An arginine sits in a short helix of the target, a DUF3572 domain-containing protein from an unclassified Shinella, with several loops of an antibody Fv gathered around it. Its long side chain can meet a binder with a hydrocarbon stem, a flat face or a positive charge. The structures here are models, and every verdict on binding is computed from them rather than measured.

The target sequence: MKSQKDTAAGQDADATAVAILGWLAGEPELLSRFLALTGVSPAEVRSAVNDPGFLAGLLDFLMSHEPTLIAFSEATGIAPEAVVNAHSILSGPFGGGDV

The starting antibody: VH: QVQLPESGPRLVKPSETLSLTCSVSGESISNSKYDWTWIRQHPGKGLEWIGNIDSRGRTNYSPSLKTRLTISIDTSKNQFYLRLNSATAADTAVYYCARVEADPEDDSSTPGIMDVWGQGTTVTVSS VL: DIVMTQSPLSLPVTPGEPASISCRSSQSLRDDLGINYLDWYLQKPGQSPQLLIYLASLRASGVPDRFSGSGSGTYFTLKISRVEAEDVGVYYCMQNLQLPPTFGQGTKVEIK

This is the structural model for those sequences.
Amino acid sequence: MKSQKDTAAGQDADATAVAILGWLAGEPELLSRFLALTGVSPAEVRSAVNDPGFLAGLLDFLMSHEPTLIAFSEATGIAPEAVVNAHSILSGPFGGGDV
Amino acid sequence: QVQLPESGPRLVKPSETLSLTCSVSGESISNSKYDWTWIRQHPGKGLEWIGNIDSRGRTNYSPSLKTRLTISIDTSKNQFYLRLNSATAADTAVYYCARVEADPEDDSSTPGIMDVWGQGTTVTVSS
Amino acid sequence: DIVMTQSPLSLPVTPGEPASISCRSSQSLRDDLGINYLDWYLQKPGQSPQLLIYLASLRASGVPDRFSGSGSGTYFTLKISRVEAEDVGVYYCMQNLQLPPTFGQGTKVEIK
């Protein structure tokens, strides 16, 4: 049996994170801040979505500031709890901080 | 501080080879994070990309120039070069070299951001 | 090749007033992630080009916030909220989506 992260729930979490990037593409001040916080260069943006750390970072960026999370939810129709659930899946205790 | 001075003959006769050198200082040309690029600017026209080269010597050339064009790199001298055969008056331009931040997933021949430019050198092709 | 078309080609301005330059591409510069690969460069008189804006809307390091980029797909705009004398020069858009990268014709901004 595959883990939830390797199944439809994990793919939905990745899709939620990618939707954040698509929304940030229209939000230059937020996108600039996110890239600065993560250290991702402009040349790396094309490939960064293949990095699970980058995807988790997108979710964390929204969750760290509730007004931004709500603005995203209102703009896209994606519920805030879908962002929280995606973050839990991609940044769960087994995915981070272990050896 | 990264600098990219261009050098070479300023006058080239028609049918001869236009040859330029870009000398890179303040940065290693072997750094795989960067590609190295030639751009030119025609009198009364805008900017035209010529081609690029990575630290391993792999090149991409403008389709309009590729039959006459060679770009090469010498990592031991920290230099890269432009050679354009069979020069014509249409090759009269200011020639720039530039540093390009490249996607580290390197199989894609994507352009990139030209973040540092040389000062430019004028080349005139005239009899 | 992707054709880039700028408008206007000449833009006389009065210092302190806003300026706007448009750039149109012959095909979309937006990837499947929603990122637009459009850059803006400024070439001041007697200087080499310098990067102003990348990814359509992000300012390069050291670029004042009076410069802003916007747009998506095939139509992009560079705005200067309040033109200063040091902003004169030729502005170029460039597509950065695919090889060969291609430039617009340039927009010459000058004090009238």

Numbering runs sequentially along each chain rather than following an antibody scheme. The arginine is target R46. It lies against light-chain Y37 and heavy-chain T110 and hydrogen-bonds with the backbone at light-chain N96 and L97. Nearby, target P42 meets light-chain Y54 and heavy-chain I113. Light-chain CDR-L1 reaches target L21, while CDR-L2 covers target P28, L31 and S32 and forms a salt bridge from its R59 to target E29. Each mutant is built on and compared with the template, the best design so far.

The first mutant is light-chain I35F, in CDR-L1, and its predicted binding is stronger. The isoleucine touches only target L21, whereas the phenylalanine spans L21, A25, L31 and V45. Neighboring light-chain L33 gives up its contact with target L21, but the broad ring probably fills this hydrophobic patch better. I35F enters the template.

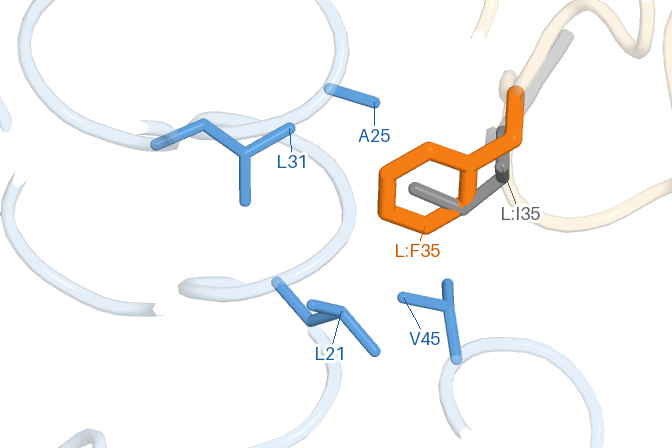
Light-chain I35F with target L21, A25, L31 and V45, showing the old side chain in gray, the new one in orange and the target in blue. Dashes in these pictures mark polar contacts in a single prediction; the text counts only contacts that most of the models share.

Heavy-chain P104G, in CDR-H3, leaves predicted affinity about the same. The proline rests against target E44, and the glycine makes no lasting contact. Heavy-chain D103 now hydrogen-bonds to target S47 through a backbone interaction. The proline's contact seems dispensable, but the template stays as it is.

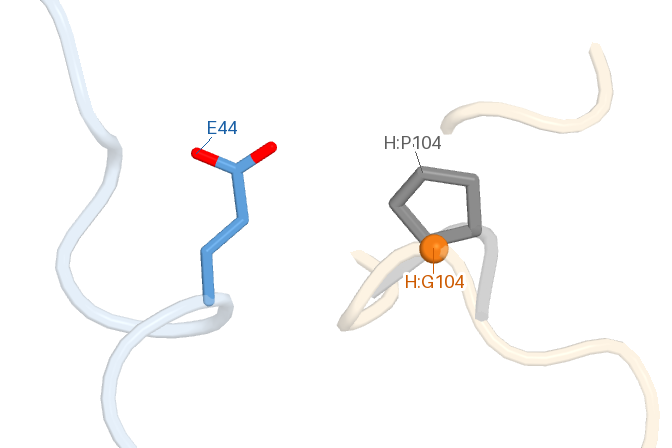
Heavy-chain P104G beside target E44.

Light-chain N36L/N96W performs much like the template in silico and is set aside. Position 36, in CDR-L1, has no consistent target contact as either residue. In CDR-L3, the tryptophan fails to settle against the target, and the backbone hydrogen bonds from positions 96 and 97 to target R46 disappear. Light-chain L33 moves against that arginine, perhaps compensating.

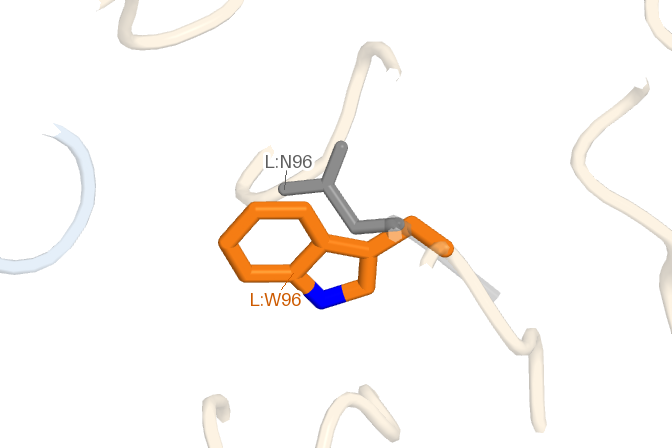
Light-chain N96W, with no target residue close enough to be drawn.

Pairing heavy-chain T110D with light-chain L97Q makes little difference to predicted binding. The CDR-H3 aspartate keeps the threonine's contact with target R46 and adds a salt bridge, while position 97 goes from a backbone hydrogen bond to merely grazing R46. Gain and loss may cancel, or both may be small. Neither mutation is kept.

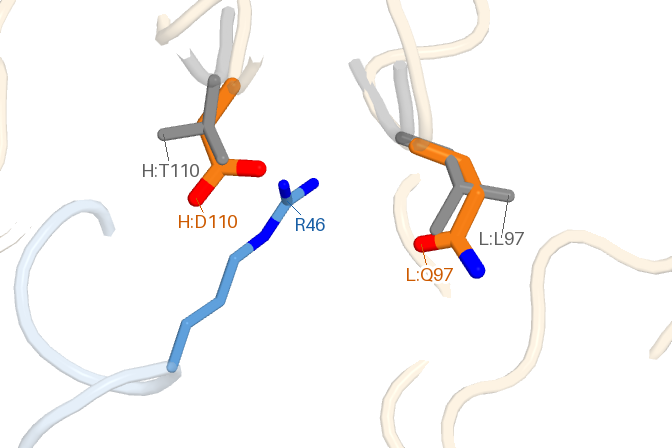
Heavy-chain T110D and light-chain L97Q around target R46.

Light-chain G34R/F35R is strongly disfavored by the calculation. In the template, the glycine skims target A25 and the phenylalanine covers the hydrophobic patch. The mutant cannot be placed on the target with confidence, so its contacts are unknown. Long, charged side chains plausibly suit this nonpolar surface poorly, though the blame cannot be divided between them.

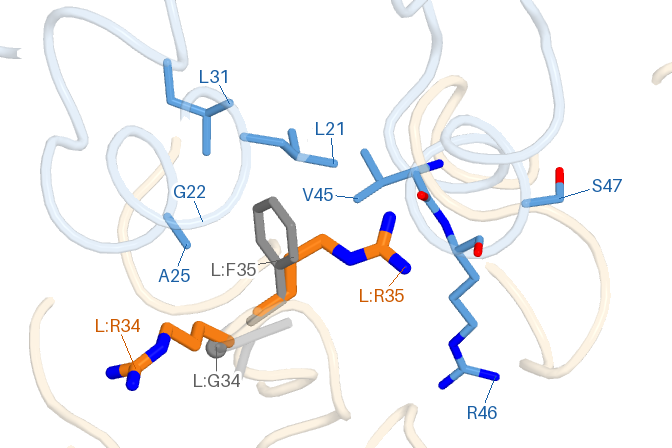
Light-chain G34R/F35R laid onto the template's pose, with target L21, G22, A25, L31, V45, R46 and S47.

With heavy-chain E101D, in CDR-H3, predicted affinity holds steady. Glutamate and aspartate both only brush target S41, P42 and A43, so shortening the acid changes little. The template keeps E101.

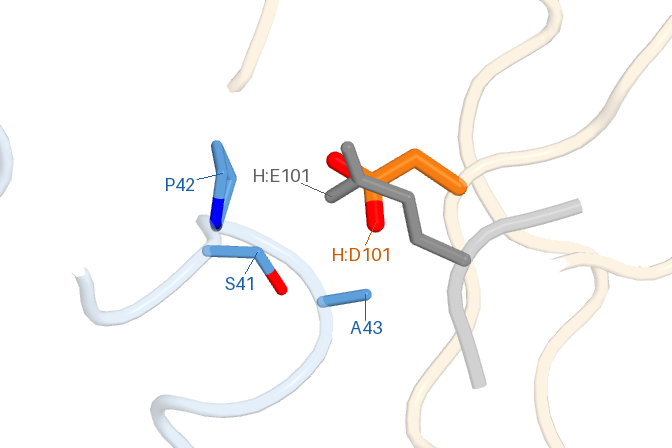
Heavy-chain E101D near target S41, P42 and A43.

Light-chain Y37F/L55Q is predicted to impair binding severely. Position 37, in CDR-L1, loses its hydroxyl but still lies against target R46. Position 55 trades a faint contact with target V45 for an equally faint one with P42. Light-chain D31 gains a salt bridge to target R46, while heavy-chain T110 and the CDR-L3 backbone let go of it. Either the missing hydroxyl or the newly polar position 55 could be responsible, and both mutations are dropped.

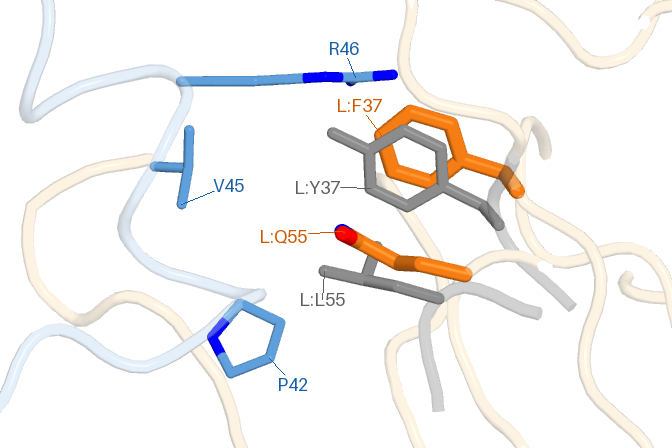
Light-chain Y37F/L55Q with target P42, V45 and R46.

Light-chain N96W/L97W outperforms the template in silico. Both positions retain their backbone hydrogen bonds to target R46, and W96 now also lies against A43 and R46. A tryptophan's wide face is a natural partner for arginine. Light-chain L33 shifts from target V49 to L21 and G22, and heavy-chain T110 leaves the arginine. Since N96W brought no gain alongside N36L, its fit may depend on its neighbors, and neither tryptophan can take sole credit. Both join the template.

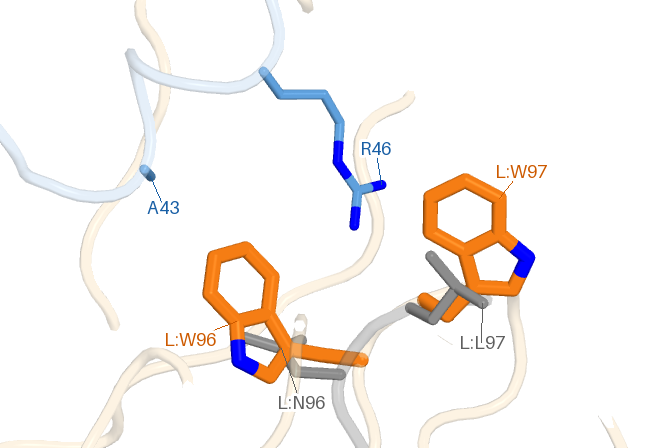
Light-chain N96W/L97W with target A43 and R46.

For light-chain F35L/Y54F, predicted binding is weaker. The leucine holds on to target V45 but no longer reaches L21, A25 or L31. Framework position 54 still meets target P42 without its hydroxyl, while light-chain W96 loses target A43 and its hydrogen bond to R46. Poorer coverage of the patch is a likely cause, although Y54F may contribute. The pair is discarded.

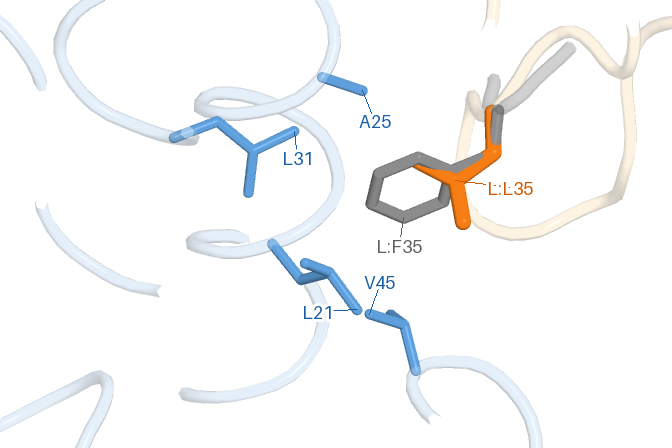
Light-chain F35L with target L21, A25, L31 and V45.

Predicted affinity decreases with light-chain Y54R, so the tyrosine stays. Arginine still touches target P42, but heavy-chain I113 loses that proline, and light-chain L33 moves from target L21 and G22 to R46. A flat aromatic ring probably cradles proline better than a flexible, charged chain does.

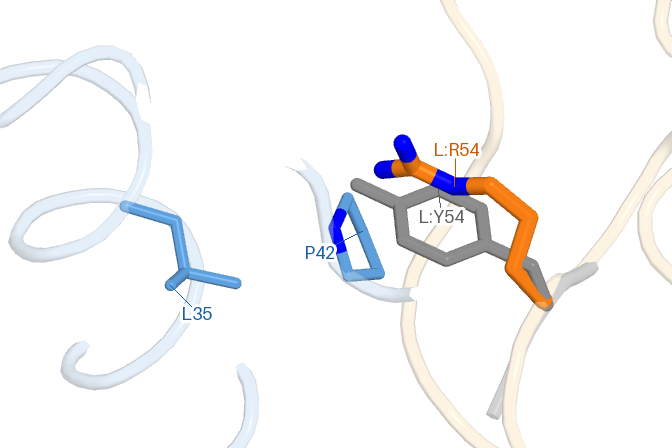
Light-chain Y54R near target L35 and P42.

Light-chain Y37D underperforms in silico and is not adopted. The tyrosine lies against target V45 and R46. The aspartate replaces those contacts with a salt bridge to R46, and light-chain D31 forms another, while heavy-chain I113 loses target P42. Charge pairing apparently cannot make up for the tyrosine's fit.

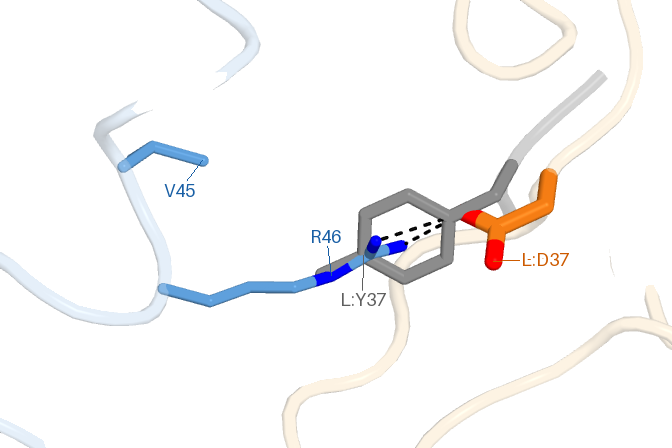
Light-chain Y37D with target V45 and R46.

Light-chain L58F, in CDR-L2, makes predicted binding much weaker. Leucine and phenylalanine both contact target P28 and L31, so the local contacts do not explain the drop. Elsewhere, heavy-chain E101 loses the hydrogen bond to target S41 that it makes in the current template, and heavy-chain I113 loses target P42. The larger ring may nudge the whole antibody out of position. L58 remains.

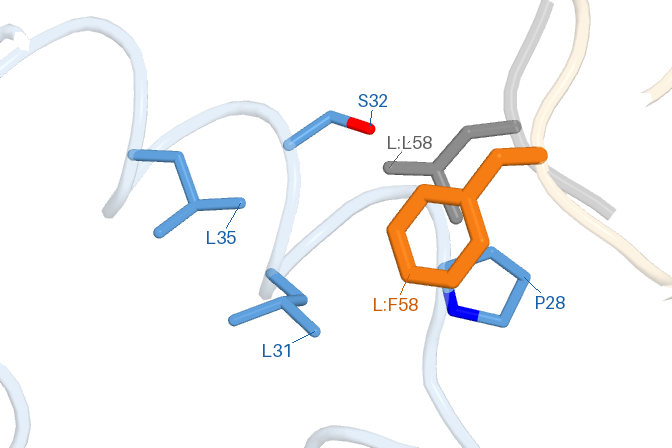
Light-chain L58F with target P28, L31, S32 and L35.

Next door, light-chain S57V is neither favored nor disfavored by the calculation. Serine and valine both sit against target P28, suggesting room for a small side chain of either polarity. The template retains serine.

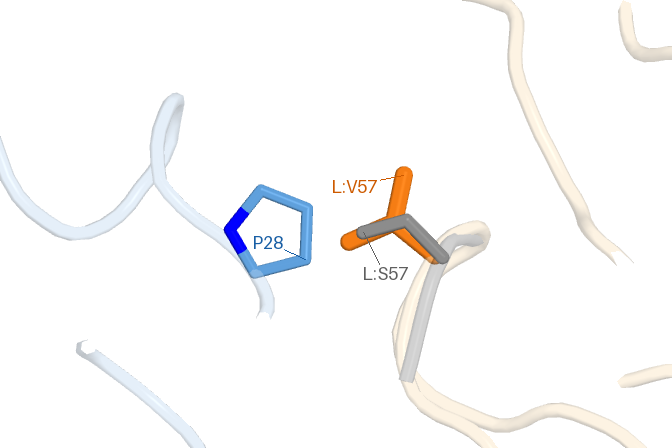
Light-chain S57V beside target P28.

Heavy-chain E101F is predicted to improve binding. The glutamate hydrogen-bonds to target S41 and touches P42, while the phenylalanine lies across both. Heavy-chain K33 gains a hydrogen bond to the backbone of target G39, and heavy-chain E105 comes up against target D51 and close to E44, despite their like charges. The ring probably suits the proline's nonpolar surface better than either acid tried here. E101F is carried forward.

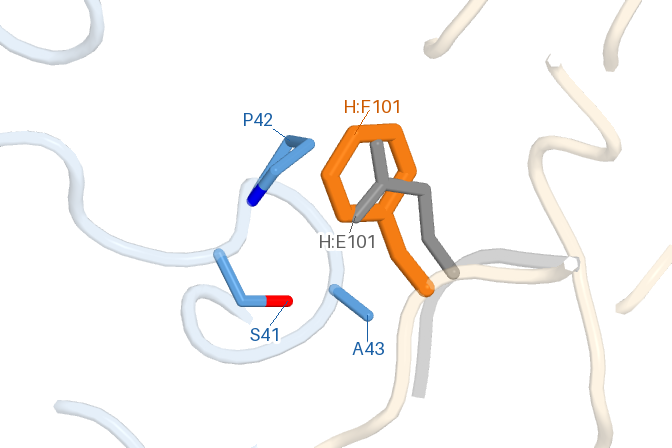
Heavy-chain E101F with target S41, P42 and A43.

With light-chain G34I, predicted affinity decreases sharply. Where glycine only grazes target A25, isoleucine presses against L21 and A25. Yet heavy-chain K33, F101 and D103 lose contacts with target G39, S41 and A43, respectively. Added bulk may prop the interface open, or the loop may need glycine's backbone freedom. Either would also fit the G34R/F35R result, and the glycine stays.

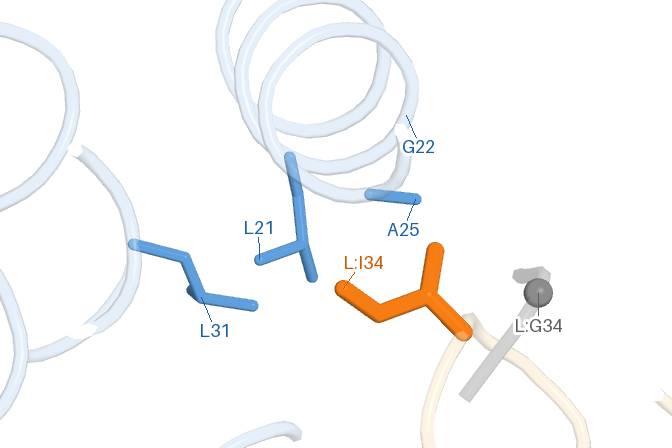
Light-chain G34I with target L21, G22, A25 and L31.

Heavy-chain S109T, in CDR-H3, leaves predicted binding essentially level. Threonine makes firmer contact with target R46 than serine does, but light-chain W96 no longer lies against the arginine. One contact may simply replace another, and the template is unchanged.

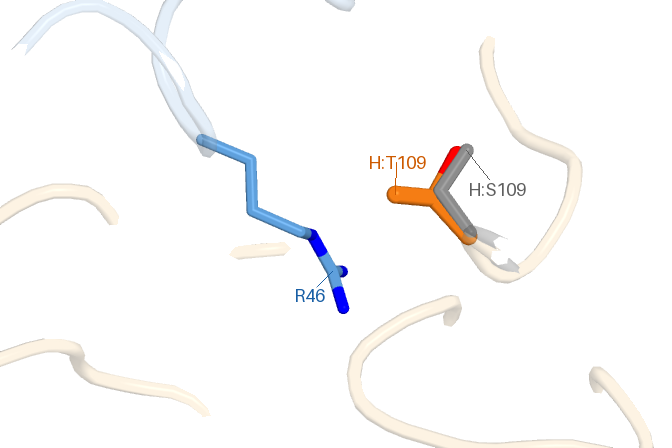
Heavy-chain S109T beside target R46.

Light-chain Y37Q underperforms by a wide margin in silico and is dropped. Glutamine gives up target V45 and scarcely reaches R46. Light-chain D31 again forms a salt bridge to the arginine, while heavy-chain K33 and A102 lose target S41. Together with Y37D, this suggests that the tyrosine helps seat the wider interface, though Y37F/L55Q leaves open whether a ring alone is enough.

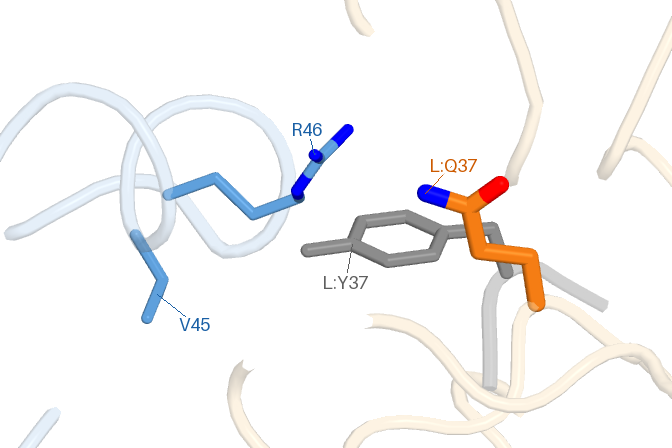
Light-chain Y37Q with target V45 and R46.

Combining heavy-chain E105D with light-chain W97Y produces no clear change in predicted affinity, and neither is kept. The shorter CDR-H3 acid stops touching target D51 but remains near both it and E44, so the like charges persist. Tyrosine at position 97 preserves the backbone hydrogen bond to target R46, an interaction that needs no particular ring.

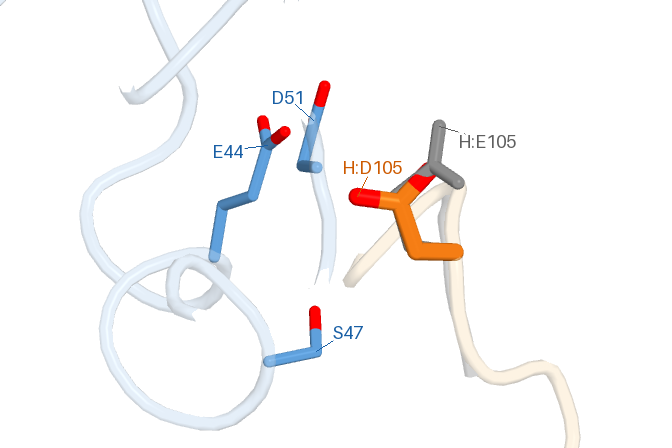
Heavy-chain E105D near target E44, S47 and D51.

The best design overall carries light-chain I35F/N96W/L97W and heavy-chain E101F. Its interface is modeled with confidence, and its predicted binding is much stronger than that of the starting antibody.

Its sequences: VH: QVQLPESGPRLVKPSETLSLTCSVSGESISNSKYDWTWIRQHPGKGLEWIGNIDSRGRTNYSPSLKTRLTISIDTSKNQFYLRLNSATAADTAVYYCARVFADPEDDSSTPGIMDVWGQGTTVTVSS VL: DIVMTQSPLSLPVTPGEPASISCRSSQSLRDDLGFNYLDWYLQKPGQSPQLLIYLASLRASGVPDRFSGSGSGTYFTLKISRVEAEDVGVYYCMQWWQLPPTFGQGTKVEIK

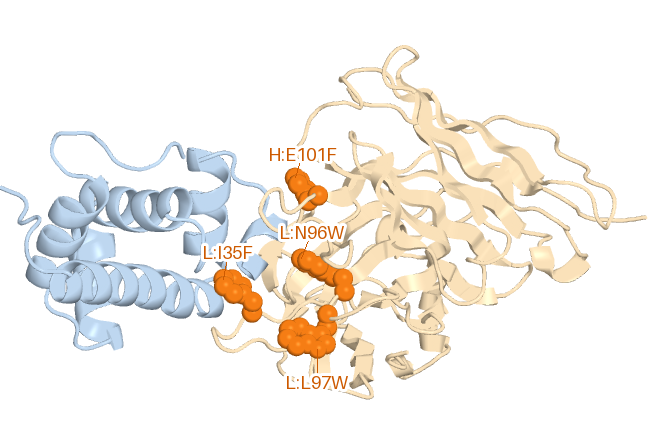
The final complex, with the target in pale blue, the antibody in pale orange and the side chains that differ from the start as orange spheres.

Against this target, the predictions favor aromatic side chains at well-chosen places. Light-chain F35 covers the patch of target L21, A25, L31 and V45. Heavy-chain F101 lies over target S41 and P42, with light-chain Y54 and heavy-chain I113 also meeting the proline. Target R46 is best served by light-chain Y37 and the W96/W97 pair, with the CDR-L3 backbone hydrogen bonds intact and tyrosine apparently acceptable at 97. Light-chain S57 and heavy-chain P104 and S109 tolerate the modest changes tried.

The calculations argue against extra bulk at light-chain G34 and L58, where even a hydrophobic replacement is costly. They also disfavor arginines over the nonpolar patch and charged or polar replacements for light-chain Y37 and Y54. Tempting as target R46 is as a charge partner, no mutant that adds a salt bridge to it is predicted to bind better, so the models favor surrounding it with rings and backbone hydrogen bonds.